# Mutating a nanobody against a branched-chain amino acid aminotransferase

The nanobody covers a patch of helices and adjoining loops on its target, a branched-chain amino acid aminotransferase from an unclassified Candidatus Arthromitus. This surface mixes hydrophobic side chains with polar groups and accessible backbone. All structures are computed, and each mutation's effect is inferred from the modelled interface, not measured.

Target sequence, possibly a single domain: MEMEFKFKKFLFNGELISETEFKDYYEYHKKNVYEVIRIINSKILFLNDHISRLSNSILLMYGNKINLDDLIPNIEKVIQENEIFNGNIKIEFIFKDDKVNIYIYPISFYYPDTRFGVTSVTLNIERDNPYIKSYNYSLKKKMEKSIEDNGVYEVLLVNKDGLITEGSRSNIYFIKDDSFFTAPIHMVLNGVTRINVNKIIRNLGFNLFENAVHVDDIDKFDACFLTSTSSNVLSINRINDIQINSSENKYLNMVSSSFEKYLKKI

Starting nanobody: EVQLVESGGGLVQPGGSLRLSCAASGYKLEDFANGWYRQAPGKGREFVAAIFPGGGTNYADSVKGRFTISRDNSKNTVYLQMNSLRAEDTAVYYCAAIGIFGGSDTYWGQGTQVTVSS

Predicted complex (target, then binder):
């Protein structure tokens, strides 16, 4: 981490607590679900999508034991108390010993230089439960090691059939002519940015196919890009040793521009 | 229009087995995650097992190794095989269809009673 992010208060089970006490309250556990939400002009981006995914994750993993009625007011308290104009907030539900601890706190955010696209490598990994956003420490370490060892921005996960499914923290698209390709929803986490980029692609009149791209077919495509809460629409100009002129692709740039216009209207 | 109907509950002795069925109509199983939940008297509803469109599964720790969730897409039916039943498994068992493509659509069956008693 290049700089320690400082915030004033976090929320623990509905109570505002000073950041100086964070270490005393925070306890990681492998049974968890989380969301990272983006704040733009002090407003919550894609709030309903994030709440719906969080609720479904809790239900599918831990049951319907949690009252979420106060979640939105509590997020707004964290925004207000930390004077967040632009930034990210992490919402964590941590389950241990039949108890749940709920944390809401600001986190640091890094925006890459998007002018020339980013680099990536493939990594042969299949997620056990791609549908749930849960922090898996050992898997994260493996993906981060691959990123570090190869000096790249992202790793692209490849399943046993050689199909590229998603990034470590993003969804992935390929473009051929004016058609878009992304892994079927059954193979990936349904990213909140993915949901909204799909709407933009369709509203612009382009075809979107839920077909995963085989790792051997990368060089047959005109462009490739990632979607994530942190990076919006981010072009990939290299996968392994294959160069792709993604940052100059006109259809990618139309989608990216439309997404940026949506963000300005918030 | 979306309907889920559970069956297969009943009275069983400890160590016994039951197989629950959840017949679905008004949707395709592949468009939802499907789960089993249970509620004992005086307690909140508890997660038991889930099966995802791609075939992945998740189980509560209390039932892992004893219960198996499965589905048959041709019959539009979800199953819960319950083995090595214990008294603490006594509950009303509910089938659910849970949206995974965005939105908040969750549908519940009416429940089937499972009673484990010596």
């Amino acid at each position: 981490m290049e700089m320690e992010f400082k915030f004033k208060k976090f929320l623990f089970n509905g109570e505002l607590i000073s950041e100086t006490e964070f270490k005393d309250y925070y306890e990681y556990h492998k049974k968890n679900v989380y969301e990272v939400i983006r704040i733009i002009n002090s407003k919550i981006l894609f709030l309903n999508d994030h709440i719906s995914r969080l609720s479904n994750s809790i239900l599918l993993m831990y049951g319907n034991k949690i009252n979420l009625d106060d979640l939105i007011p509590n997020i707004e308290k964290v925004i207000q108390e930390n004077e967040i104009f632009n930034g990210n907030i992490k919402i964590e539900f941590i389950f241990k010993d039949d108890k749940v601890n709920i944390y809401i706190y600001p986190i640091s955010f890094y925006y890459p230089d998007t002018r020339f696209g980013v680099t990536s490598v493939t990594l042969n990994i299949e997620r056990d439960n791609p549908y749930i956003k849960s922090y898996n420490y050992s898997l994260k370490k493996k993906m981060e090691k691959s990123i570090e060892d190869n000096g790249v921005y992202e790793v692209l996960l490849v399943n046993k059939d050689g199909l590229i499914t998603e990034g470590s923290r993003s969804n992935i698209y390929f473009i051929k002519d004016d058609s878009f390709f992304t892994a079927p929803i059954h193979m990936v986490l349904n990213g909140v940015t993915r949901i909204n980029v799909n709407k933009i692609i369709r509203n612009l009149g382009f075809n979107l196919f839920e077909n995963a791209v085989h790792v051997d077919d990368i060089d047959k495509f005109d462009a490739c890009f990632l979607t994530s809460t942190s990076s919006n629409v981010l072009s990939i100009n290299r996968i392994n040793d294959i160069q792709i002129n993604s940052s100059e692709n006109k259809y990618l740039n139309m989608v990216s521009s439309s997404f940026e216009k949506y963000l300005k209207k918030i | 229009e979306v309907q889920l109907v559970e069956s297969g509950g009943g009275l069983v002795q400890p160590g016994g087995s039951l197989r629950l069925s959840c017949a679905a109509s008004g949707y395709k199983l592949e468009d939802f995650a499907n789960g089993w939940y249970r509620q004992a008297p005086g307690k909140g509803r508890e997660f038991v097992a889930a099966i995802f469109p791609g075939g992945g599964t998740n189980y509560a720790d209390s039932v892992k190794g004893r219960f198996t969730i499965s589905r048959d897409n041709s019959k539009n039916t979800v199953y819960l095989q319950m083995n090595s039943l214990r008294a603490e498994d006594t509950a009303v068992y509910y089938c659910a269809a849970i949206g995974i493509f965005g939105g908040s659509d969750t549908y519940w069956g009416q429940g089937t009673q499972v009673t484990v008693s010596s």

Numbering is sequential along each chain, not by an antibody scheme. Mutations are always in the nanobody, and each mutant is compared with the parent, the best design so far.

## Mutant 1

Changing phenylalanine 52 to isoleucine, isoleucine 100 to leucine and threonine 106 to serine makes predicted affinity much lower. In the parent, Phe52 in CDR2 rests against target Leu60, Tyr131 and Ile132, while Ile100 in CDR3 also meets Tyr131. Reshaping both may disturb this hydrophobic cluster, but the mutant has no reliable pose to confirm it.

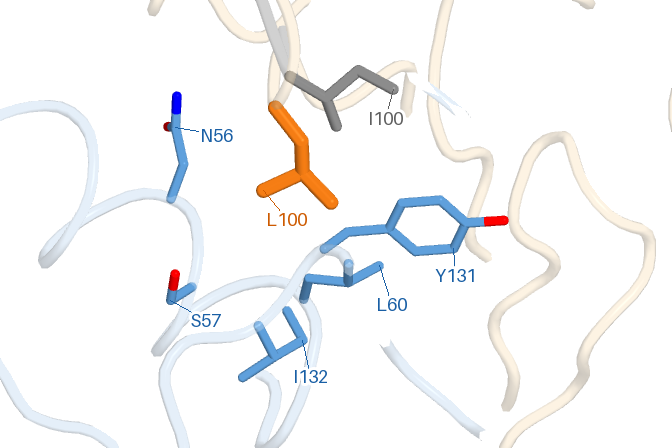
Isoleucine 100 to leucine near target Leu60, Tyr131 and Ile132, with the old side chain gray, the new one orange and target residues blue. Throughout, dashed lines are the polar contacts of just the one model drawn; a bond that most other predictions lack is treated as absent in the text.

## Mutant 2

With phenylalanine 52 to aspartate and threonine 106 to tyrosine, predicted affinity is far lower. No dependable complex emerges. A carboxylate probably suits the ring's hydrophobic surroundings poorly, and tyrosine adds bulk where Thr106 only grazes target Asn56 and Leu59.

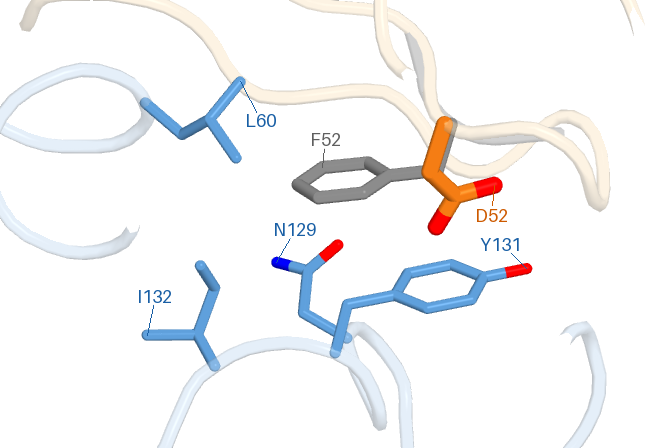
Phenylalanine 52 to aspartate, overlaid on the parent's pose, with target Leu60, Tyr131 and Ile132.

## Mutant 3

Glycine 56 to leucine and phenylalanine 101 to glycine give much higher predicted affinity. Leu56 in CDR2 settles against target Asn129, which glycine hardly reached. Position 101 gives up its packing on target Ile185 and its backbone hydrogen bond to Asn190, while nanobody Asn58 gains a bond to the target's Met61 backbone. Losing the ring may let CDR3 sit more comfortably, though either mutation could be responsible. This mutant becomes the parent.

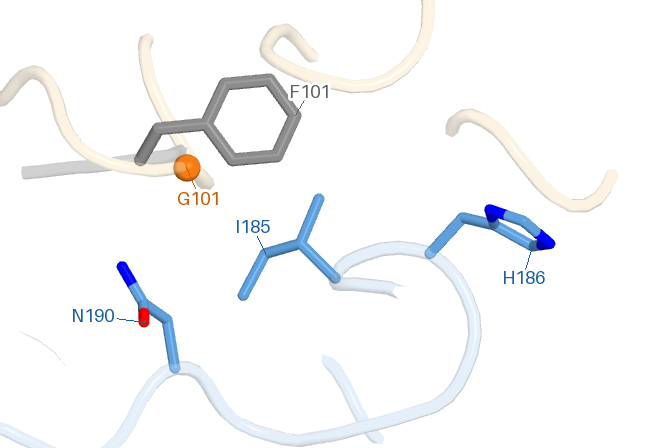
Phenylalanine 101 to glycine beside target Ile185, His186 and Asn190.

## Mutant 4

Isoleucine 98 to threonine, glycine 102 to alanine and threonine 106 to tyrosine leave predicted affinity much lower. The placement is uncertain, so only the parent offers clues. There, Ile98 lies against target Asn56, Leu59 and Leu60, and Thr106 now hydrogen-bonds to Asn56. Polarity at 98 or bulk at 106 could unsettle this helix contact.

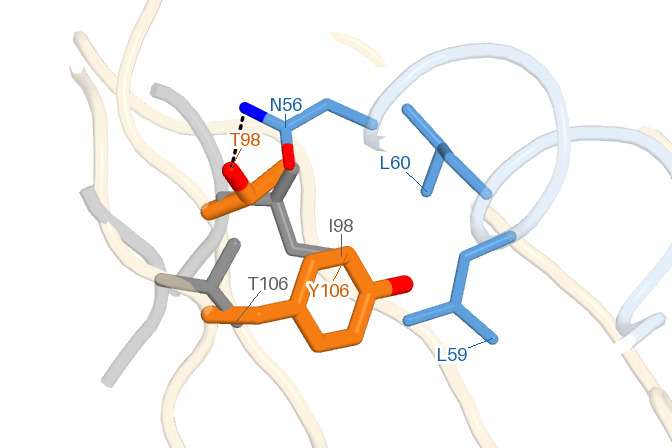
Isoleucine 98 to threonine and threonine 106 to tyrosine with target Asn56, Leu59 and Leu60.

## Mutant 5

This mutant combines phenylalanine 52 to methionine, proline 53 to tyrosine and asparagine 58 to lysine, and its predicted affinity is far lower. It cannot be placed convincingly. The mutations remove the ring from the hydrophobic cluster, enlarge the residue facing target Tyr131 and His186, and replace the amide bonded to the backbone of target Leu60 and Met61. Any of these could matter.

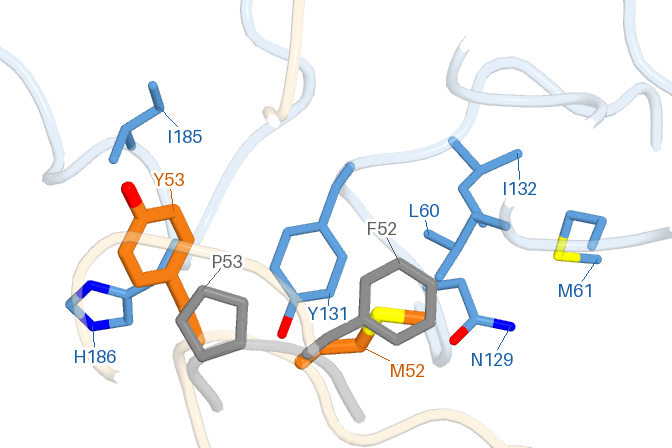
Phenylalanine 52 to methionine and proline 53 to tyrosine near target Leu60, Tyr131, Ile132 and His186.

## Mutant 6

After proline 53 to isoleucine and isoleucine 100 to leucine, predicted affinity is lower. Ile53 retains only target His186 as a partner, and Leu100 shifts to target Leu60 while keeping its backbone bond to Asn190. Both positions let go of target Tyr131, which suggests that covering this ring matters.

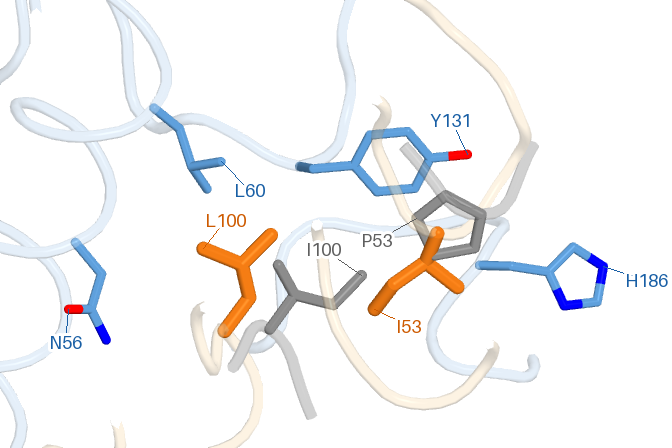
Proline 53 to isoleucine and isoleucine 100 to leucine with target Leu60, Tyr131 and His186.

## Mutant 7

Asparagine 58 to serine with serine 104 to asparagine yields lower predicted affinity. Asn104 gains a backbone hydrogen bond to target Asn56. Ser58, however, seems too short to reach the target's Leu60 and Met61 backbone, and framework Phe47 also loses Leu60. These losses apparently outweigh the gain.

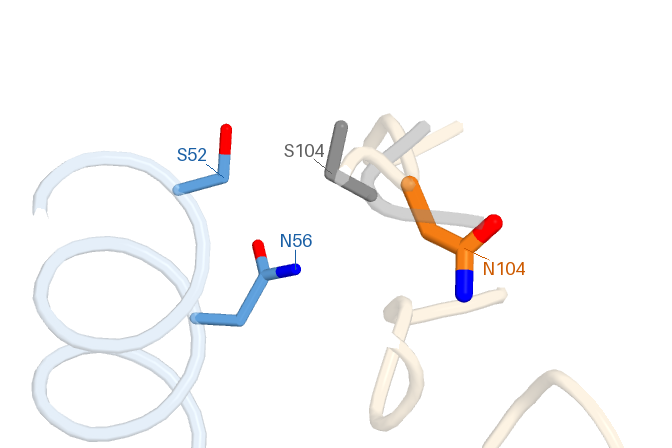
Serine 104 to asparagine beside target Ser52 and Asn56.

## Mutant 8

For isoleucine 98 to valine plus serine 104 to leucine, predicted affinity is higher. Valine keeps the same partners as isoleucine. Where Ser104 only brushed the helix, Leu104 nestles against target Asp49, Ser52, Arg53 and Ile195, and its backbone bonds to Asn56. Leucine can use the carbon portions of polar side chains, and this added packing is the likelier, though not isolated, cause. Both mutations carry forward.

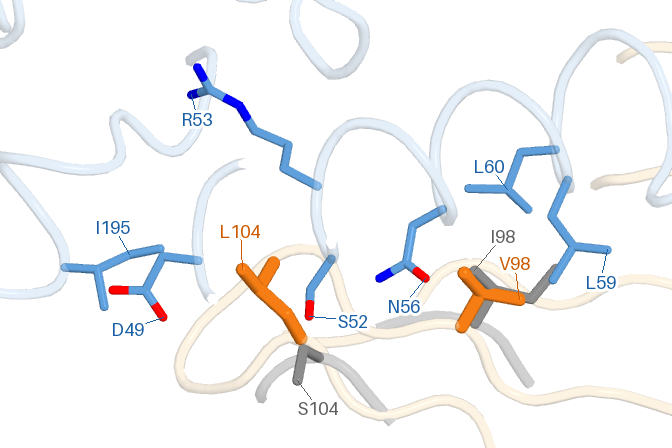
Serine 104 to leucine and isoleucine 98 to valine among target Asp49, Ser52, Arg53, Asn56, Leu60 and Ile195.

## Mutant 9

Valine 98 to asparagine and glycine 101 to threonine make predicted affinity much lower. The model finds no trustworthy arrangement. Asparagine brings polarity to target Leu59 and Leu60, echoing threonine in mutant 4. A branched residue at 101 might also strain the backbone, which in this parent bonds to target Asn190.

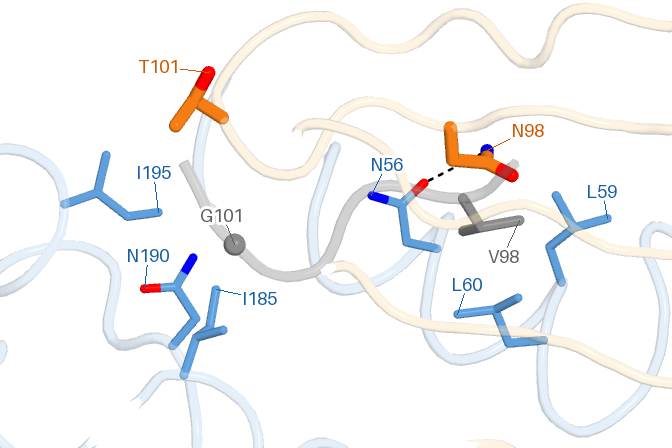
Valine 98 to asparagine and glycine 101 to threonine with target Leu59, Leu60 and Asn190.

## Mutant 10

With asparagine 58 to tyrosine and threonine 106 to tyrosine, predicted affinity is far lower. The pose is unresolved. Both mutations put large rings in place of compact hydrogen-bonding groups, plausibly breaking the links to the target's Leu60 and Met61 backbone and to Asn56.

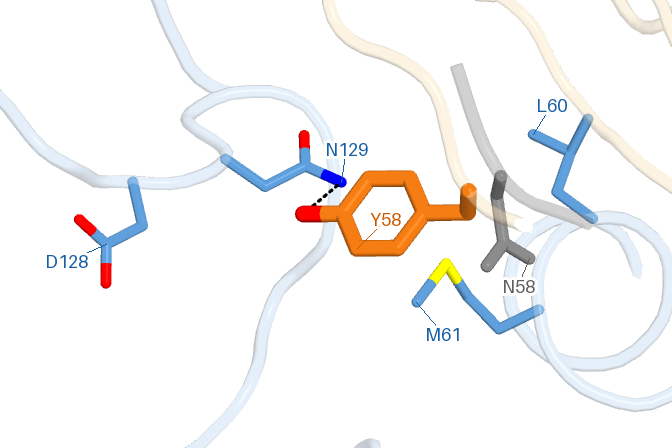
Asparagine 58 to tyrosine near target Leu60, Met61, Asp128 and Asn129.

## Mutant 11

Leucine 29 to phenylalanine, proline 53 to leucine and isoleucine 100 to methionine bring higher predicted affinity. Position 29 in CDR1 makes no lasting target contact either way. Leu53 loses a backbone bond to target Tyr131 but packs against Tyr131, His186 and now Ile185. Flexible Met100 spans target Leu60 and Tyr131, and nanobody Asp31 and Ala50 gain Ile185 and Leu60, respectively. Unlike mutant 6, this one extends its packing without abandoning Tyr131, a plausible reason for the difference. All three mutations enter the parent.

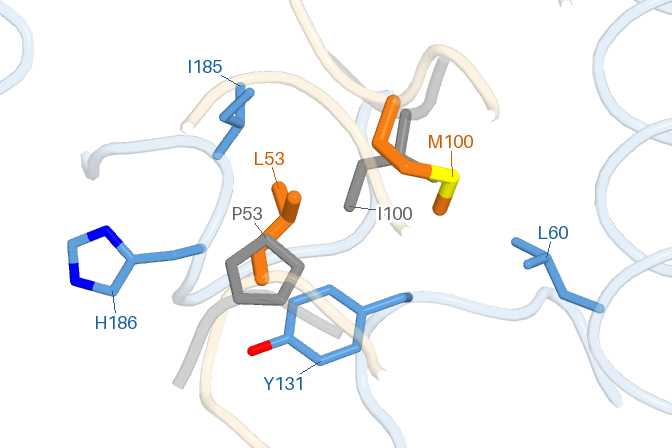
Isoleucine 100 to methionine and proline 53 to leucine with target Leu60, Tyr131, Ile185 and His186.

## Mutant 12

Combining asparagine 34 to glycine, glycine 99 to leucine and threonine 106 to glutamate leaves predicted affinity much lower. No credible pose is available to separate them. In the parent, Asn34 only skims target Leu60, whereas Thr106 and the Gly99 backbone both bond to target Asn56, so disruption there is one possibility.

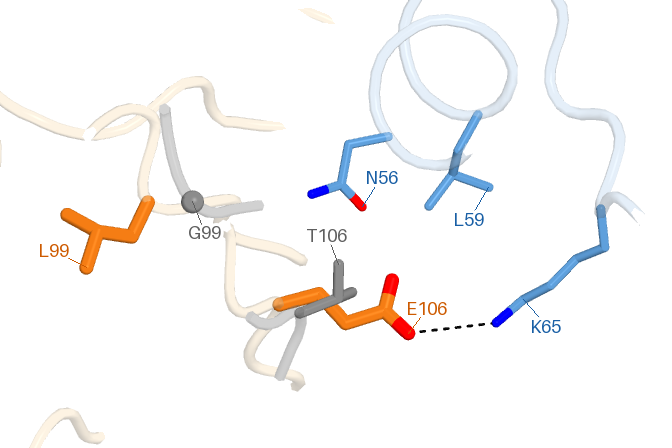
Threonine 106 to glutamate and glycine 99 to leucine near target Asn56, Leu59 and Lys65.

## Mutant 13

Glycine 101 to tyrosine and threonine 106 to tyrosine give far lower predicted affinity. Tyr101 reaches target Ile185 but forfeits the backbone bond to Asn190, and Tyr106 loses the bond to Asn56. Nanobody Met100 also leaves target Leu60 and Tyr131, suggesting that the rings displace CDR3. New contacts elsewhere, including a salt bridge from framework Asp61 to target Lys31, do not compensate.

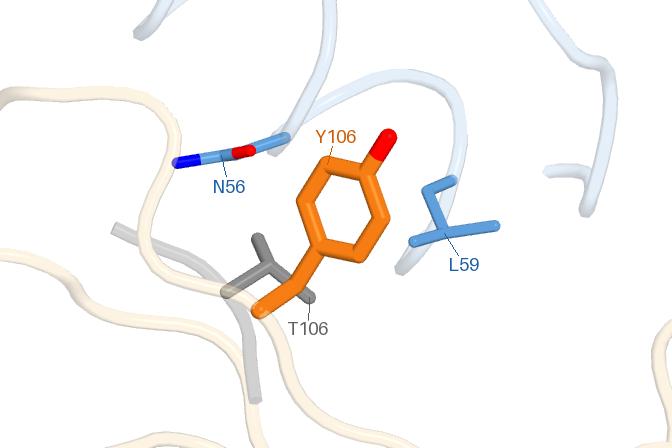
Threonine 106 to tyrosine beside target Asn56 and Leu59.

## Mutant 14

When phenylalanine 52 to isoleucine joins leucine 56 to tyrosine, predicted affinity is much lower. Ile52 loses target Met61, Tyr56 picks it up, and the backbone bond to target Tyr131 moves from nanobody Gly54 to Leu53. These modest shifts do not explain so large a drop, although every mutant lacking Phe52 has fared poorly.

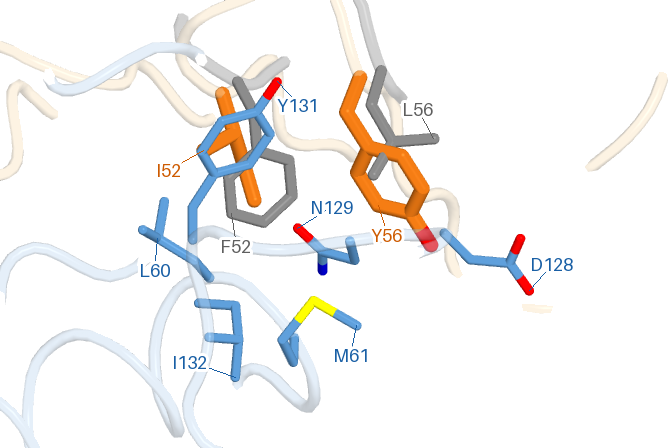
Phenylalanine 52 to isoleucine and leucine 56 to tyrosine with target Leu60, Met61, Asn129, Tyr131 and Ile132.

## Mutant 15

Aspartate 31 to arginine and glycine 99 to arginine leave predicted affinity about unchanged. Arg31 stays against target Ile185 and adds a salt bridge to Glu210. Arg99 keeps the backbone bond to target Asn56, so glycine is not essential here. Meanwhile, nanobody Gly101 loses its bond to Asn190, and Leu104 loses Asp49 and cedes its Asn56 bond to Gly103. Gains and losses seem to cancel, and the parent stays.

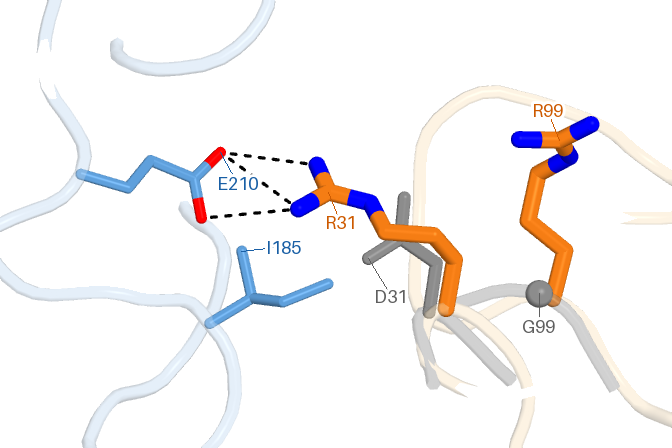
Aspartate 31 to arginine and glycine 99 to arginine, with target Ile185 and Glu210.

## What the target favors

The best design is mutant 11, with a confidently modelled interface and much higher predicted affinity than the start. It carries Phe29, Leu53, Leu56, Val98, Met100, Gly101 and Leu104.

Final nanobody: EVQLVESGGGLVQPGGSLRLSCAASGYKFEDFANGWYRQAPGKGREFVAAIFLGGLTNYADSVKGRFTISRDNSKNTVYLQMNSLRAEDTAVYYCAAVGMGGGLDTYWGQGTQVTVSS

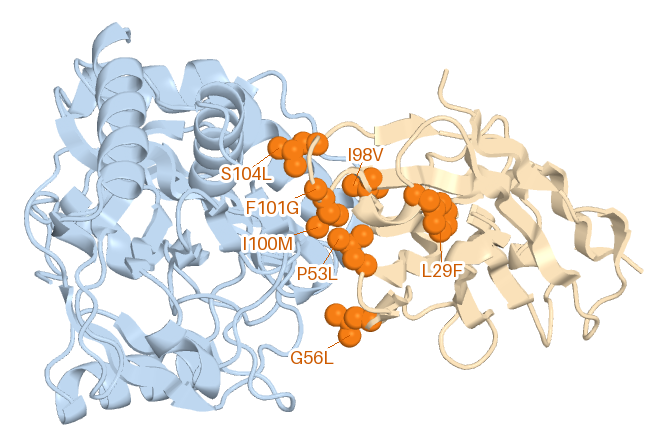
The final complex, with the target pale blue, the nanobody pale orange and side chains that differ from the start as orange spheres.

The predictions favor hydrophobic cover over target Leu60 and Tyr131, supplied by aromatic Phe52, Leu53, flexible Met100 and a branched nonpolar residue at 98. Leucines at nanobody positions 56 and 104 extend the footprint to target Asn129 and to Asp49, Ser52 and Ile195. Framework Tyr37, Phe47 and Trp108 rest on the stretch from target Leu59 to Gly63.

Around this core, the predictions favor compact hydrogen-bonding residues: Asn58 for the target's Leu60 and Met61 backbone, Thr106 for target Asn56, and Gly101, whose backbone meets target Asn190. They argue against replacing Phe52, Asn58 or Thr106, making position 98 polar, or enlarging position 101. Because every mutant combines mutations, these preferences are inferred from patterns, not isolated effects.